The target is the propanediol dehydratase small subunit PduE from Chloroflexota.

Target sequence: MKDERWTDDFQISSATLCRQADAAREAGFTQLAENLRRAAELTAVPKEELLRIYEALRPGRSTQAELLAIADKLERDYGARQTAAFIREAAAEYARRRLFRPE

Starting minibinder sequence: MLQAYLFVKGILQDNIDPDDVIKQAEKLFKKYPGYYDVMKEIAELVKEAKKKYPGDDDKVLDAVMDEVKKMMQ

Backbone model:
Amino acid sequence: MKDERWTDDFQISSATLCRQADAAREAGFTQLAENLRRAAELTAVPKEELLRIYEALRPGRSTQAELLAIADKLERDYGARQTAAFIREAAAEYARRRLFRPE
Amino acid sequence: MLQAYLFVKGILQDNIDPDDVIKQAEKLFKKYPGYYDVMKEIAELVKEAKKKYPGDDDKVLDAVMDEVKKMMQ
Repeated sequence: MKDERWTDDFQISSATLCRQADAAREAGFTQLAENLRRAAELTAVPKEELLRIYEALRPGRSTQAELLAIADKLERDYGARQTAAFIREAAAEYARRRLFRPE
Repeated sequence: MLQAYLFVKGILQDNIDPDDVIKQAEKLFKKYPGYYDVMKEIAELVKEAKKKYPGDDDKVLDAVMDEVKKMMQ
């Protein structure tokens, strides 16, 4: 059974998320501000694409080239610069920890 | 799911206290009580998962995201 809290209020607007990210940064909550900006970037991305990207980020699911291509597409198609940077950092972590899909 | 994943991963990478996340979300999202409730639930899930898997951020992340997936269904 679906938790009703997760349907309507989870769909907060990009403009609202950006305003709350600004407020968080002004209050000194830098990490929350970064999280909110990434969430704002993703509001225009279709839910099925968000799920595919999430699955691709699981250990052993993607090669480095595939993760970098996801980051490039998010930045190119959605202007999601901060999310793209986060994924590129994750790819560097996967290289150090050997979490990529075997080729 | 991706937004929640990035949120949880950020908390773990920076060693942020989940209780601090709840306090910050309460202040910032008073006018959006559903979104505050979601952020609070995620932070509480991180806290509980850290008890089960101390020092294993990968398992903490997996456990939290498994619960988030159930809540979204």

Every structure and outcome here is a computed prediction, and none comes from an assay.

The first step applies M1E+Q3E+V68F to the starting binder. Its M1 rests against target L51 and Y54, Q3 contacts target A39 and L42 and hydrogen-bonds to the A39 backbone, and V68 touches target W6. Predicted binding deteriorates sharply versus the parent, meaning the best design so far. No reliable pose emerges. Placing two negative charges against a largely nonpolar surface may be costly, though the added bulk at position 68 could also contribute.

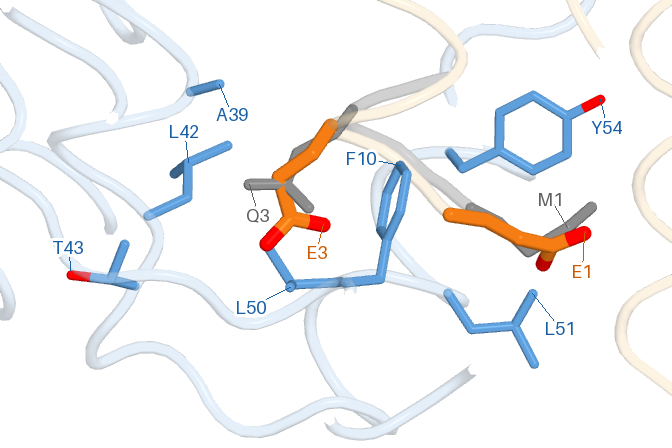
Q3E and M1E near target A39, L42, L51 and Y54, with old side chains gray, new ones orange and target residues blue. In every panel, a dashed line is a polar contact in that particular model; the text counts only contacts that most of the models share.

Next, Y32N replaces a binder loop tyrosine that lies against target I12 and T16. The predicted interaction is essentially unaffected. The asparagine only grazes target Q20, while binder F7 gains contact with target L32 and binder L28 loses it. The ring seems dispensable, perhaps because the surrounding contacts can rearrange. The parent stays.

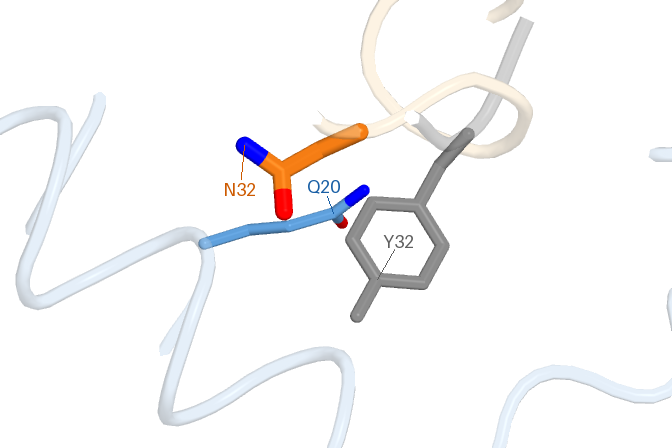
Y32N beside target Q20, with the old binder laid onto the new pose.

M1K changes only the binder's first residue, the methionine against target L51 and Y54. The variant is predicted to perform worse than the parent. Its pose is too uncertain to read contacts from. Lysine is long and flexible like methionine, but its charged tip probably suits this hydrophobic patch poorly.

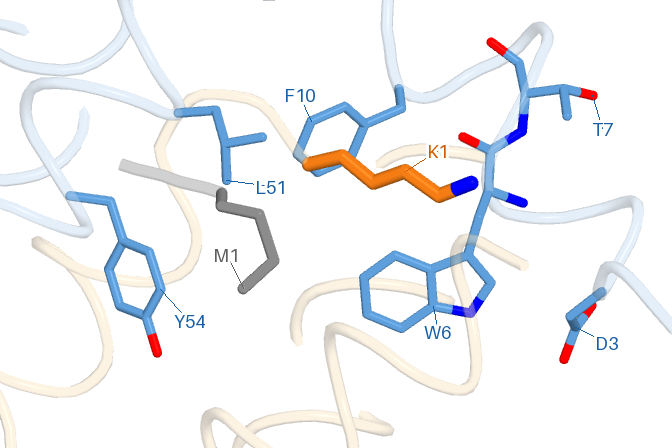
M1K near target L51 and Y54, with the variant laid onto the earlier design's pose.

In L6N+I16L+M65F, the binder gives up a leucine touching target R38 and F86, an isoleucine touching target Q31 and a methionine touching target Y54. The variant behaves in the prediction much like the parent, which is retained. Binder N6 hydrogen-bonds to target N35 and R38, L16 has no lasting contact, and F65 meets target R58. The new hydrogen bonds may offset lost packing, but the individual effects cannot be separated.

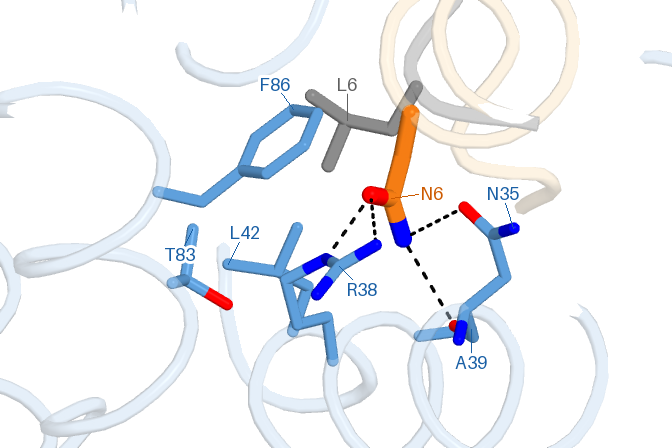
L6N among target N35, R38 and F86.

The following step is Q24K+Y32N+G34D. Binder Q24 contacts target F29, Y32 contacts target I12 and T16, and G34 just brushes target R5. This binder is predicted to be tighter and becomes the parent. The new side chains do little directly: K24 skims target A27 and F29, N32 skims T16, and D34 finds no stable partner. Elsewhere, binder Y5 gains target F86 and binder L6 gains target N35, while some other contacts disappear. Since Y32N alone is neutral, the gain presumably needs at least one of the other replacements, but the contacts do not clearly explain it.

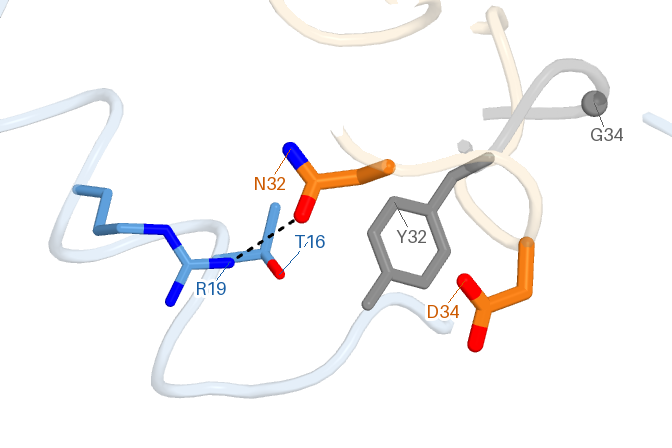
Y32N and G34D near target T16 and R19, with the old binder laid onto the new pose.

On this new parent comes K9E+E41L+Q73I. Binder K9 leans on target F86, E41 touches target W6 and forms a salt bridge with R5, and Q73 scarcely reaches target K2. The replacements probably leave the binder holding the target less tightly. Binder E9 hydrogen-bonds to target N35, I73 remains marginal, and L41 makes no consistent contact. Binder D37 also loses its salt bridge to target R5, so a weakened grip on that arginine is one plausible cause.

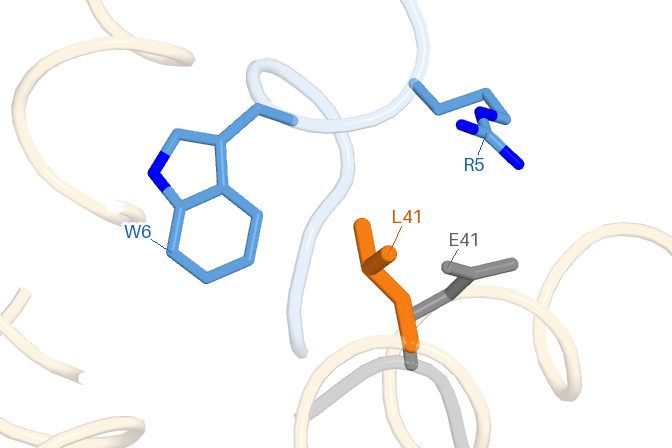
E41L beside target R5 and W6.

G10K+M72A+Q73I alters a binder glycine lying lightly against target Q31, L32 and N35, a methionine contacting target W6 and D9, and the terminal glutamine near target K2. Computed binding falls far below the parent's. The pose shifts, with binder K10 reaching target F86, A72 only brushing target T7, and I73 making no persistent contact. A long side chain may not fit where glycine allowed a close approach, and shortening M72 removes packing around the target's tryptophan. Either could be responsible.

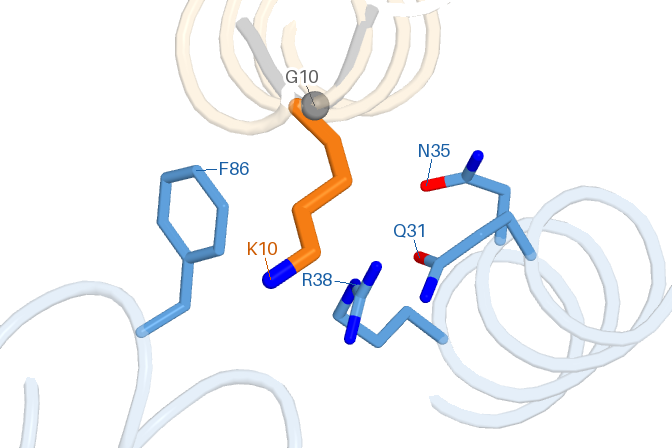
G10K near target Q31, N35, R38 and F86, with the old binder laid onto the new pose.

The next combination is Q3L+Y35H+E41Y. Binder Q3 sits among target F10, A39 and L42, hydrogen-bonding to the A39 backbone. Binder Y35 contacts target I12 and hydrogen-bonds to Q20, while E41 engages target R5 and W6. The modelled interaction suffers. Binder L3 keeps A39 and L42 but cannot make the side-chain hydrogen bond, H35 retains I12 and the bond to Q20, and Y41 keeps W6 without the salt bridge. The two lost polar links are reasonable suspects, though neither is tested alone.

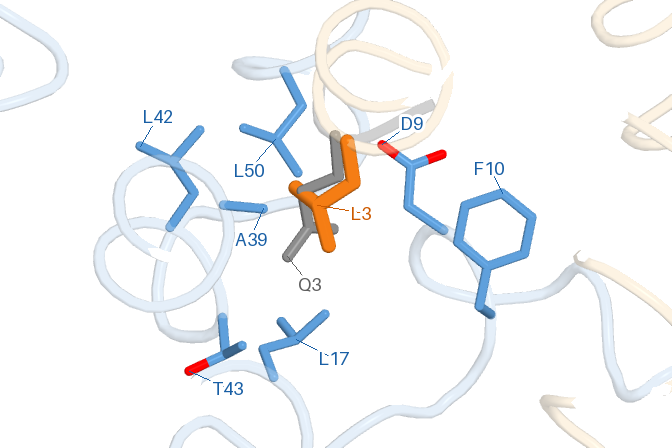
Q3L among target D9, F10, A39 and L42.

Y5R+K9R+M71I replaces binder Y5, which touches target Y54 and F86, along with K9, also against F86, and M71, against target W6. The variant is predicted to perform far worse than the parent. It yields no trustworthy pose. All three positions face aromatic rings, so disturbed packing at several sites may add up.

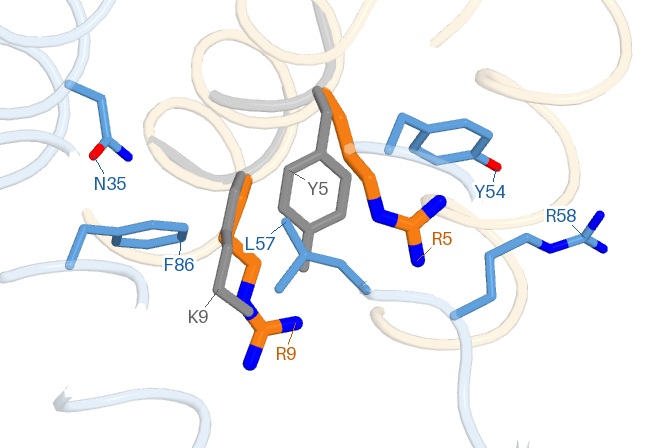
Y5R and K9R near target Y54 and F86, with the variant laid onto the earlier design's pose.

Y5R is then taken alone, removing the binder ring that spans target Y54 and F86. The prediction is a weaker binder than the parent. The arginine keeps Y54 but loses F86, and binder K9 loses F86 too. Tyrosine's broad, flat ring seems better suited to joining these two aromatics. The decline is smaller than in the previous step, suggesting that K9R, M71I or both add to the damage there.

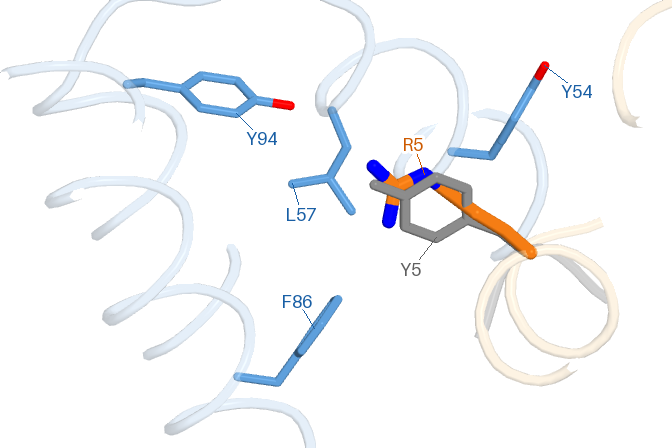
Y5R near target Y54, L57 and F86.

L2V shortens the binder leucine nestled against target L42, L50 and I53. Predicted binding is on par with the parent, which is kept. Valine preserves all three contacts, adds target Y54 and makes a backbone hydrogen bond to target D9. This hydrophobic patch apparently accepts a somewhat smaller aliphatic side chain.

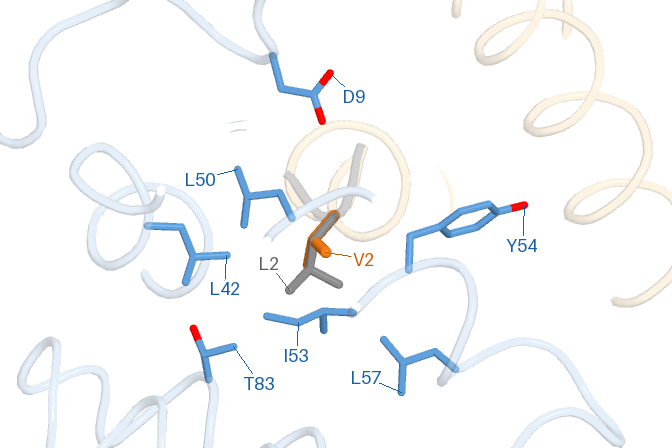
L2V among target L42, L50, I53 and Y54.

With L6Y, a ring replaces the binder leucine that fits among target N35, R38, A39 and F86 and hydrogen-bonds to N35 through its backbone. This probably leaves the binder attached far less tightly. No dependable pose is found. Because the smaller asparagine is tolerated here in an earlier combination, crowding is a likelier explanation than the added polar group.

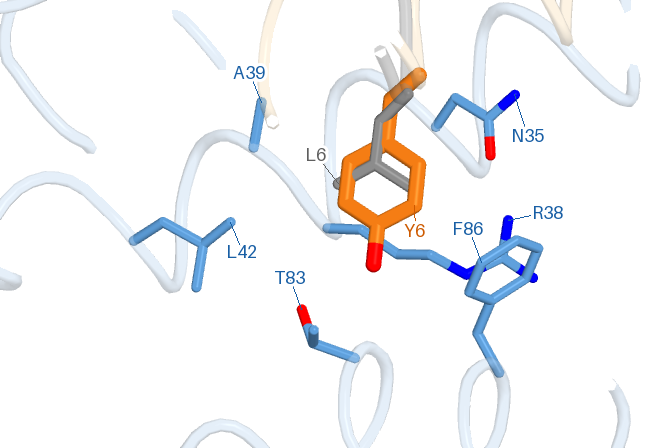
L6Y among target N35, R38, A39 and F86.

V68A trims one of the binder side chains surrounding target W6. Predicted binding holds steady, and the parent is unchanged. Alanine still reaches the tryptophan, and binder A4 picks up target F10. Valine's extra carbons appear to add little, perhaps because several neighbors share the work of enclosing W6.

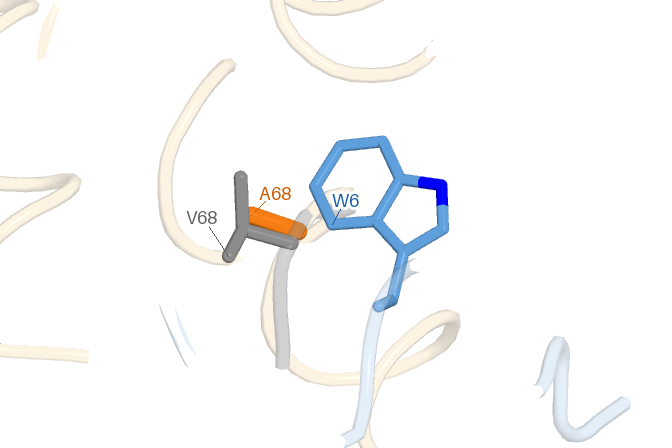
V68A beside target W6.

F7H exchanges the binder phenylalanine contacting target F10 and L32 for a smaller, more polar ring. The interaction is predicted to suffer. Histidine keeps F10 and trades L32 for target L36, while binder M39 loses F10. A few contacts appear elsewhere, but histidine's nitrogens probably give up water without finding good partners among these nonpolar residues.

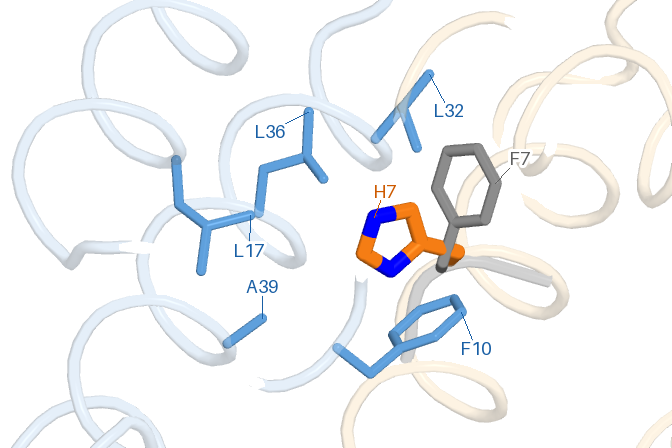
F7H among target F10, L32 and L36.

A25M lengthens an alanine in the binder's second helix that has no regular contact with the target. The variant is predicted to perform far better and becomes the parent. Methionine reaches target Q20 and A24. In addition, binder I11 gains target L32, and binder V21 gains target F29 and L32, although binder M1 and M72 lose target D9. The flexible, nonpolar side chain likely fills unused space and helps neighboring surfaces settle together.

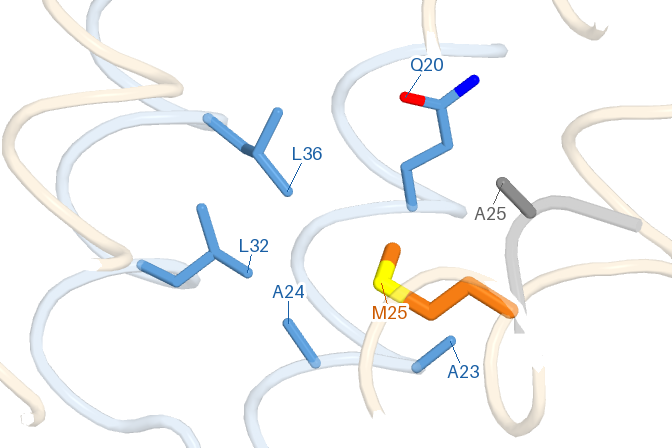
A25M near target Q20 and A24, with the old binder laid onto the new pose.

Y5E puts an acid in place of the binder tyrosine between target Y54 and F86. The modelled variant is a weaker binder than the parent. Glutamate keeps Y54 and forms a salt bridge with target R58, but binder D62 and D66 lose their own bridges to that arginine. Contact with F86 also goes, as it does with Y5R. Since both charges fare worse, the missing aromatic ring is the likely common cause.

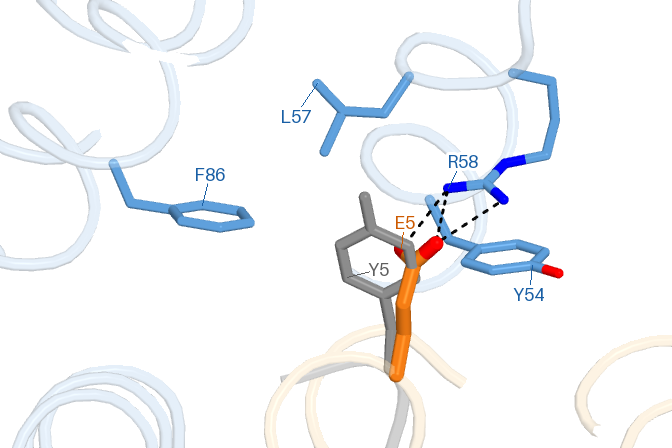
Y5E near target Y54, R58 and F86.

The best design overall carries Q24K+A25M+Y32N+G34D. It is predicted to bind far better than the starting binder, with a confidently modelled interface.

Final sequence: MLQAYLFVKGILQDNIDPDDVIKKMEKLFKKNPDYYDVMKEIAELVKEAKKKYPGDDDKVLDAVMDEVKKMMQ

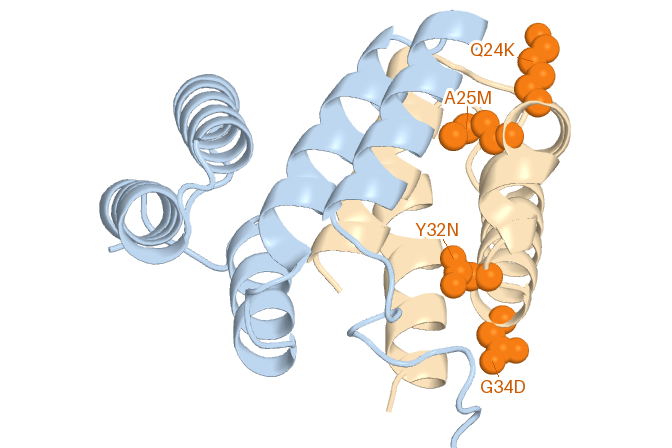
The final complex, with the target pale blue, the binder pale orange and side chains that differ from the start as orange spheres.

Against this target, the predictions favor a closely fitted, mostly nonpolar first helix. That means methionine at binder position 1 against target L51 and Y54, leucine or valine at 2, tyrosine at 5 spanning target Y54 and F86, a side chain no bulkier than leucine at 6, and phenylalanine at 7 near target L32. In the second helix, they strongly favor methionine over alanine at 25, reaching target Q20 and A24. Binder V38, I42, M71 and M72 surround target W6, while position 68 can be small and position 32 needs no ring.

Polar contacts complete the modelled interface: binder Q3 bonds to the target's A39 backbone, D37 and E41 pair with target R5, and D62 and D66 pair with target R58. These look worth keeping, as does the small G10, though the evidence is indirect or comes from combined replacements. The predictions argue most clearly against charges at binder positions 1 and 5, a large ring at 6 and a polar ring at 7.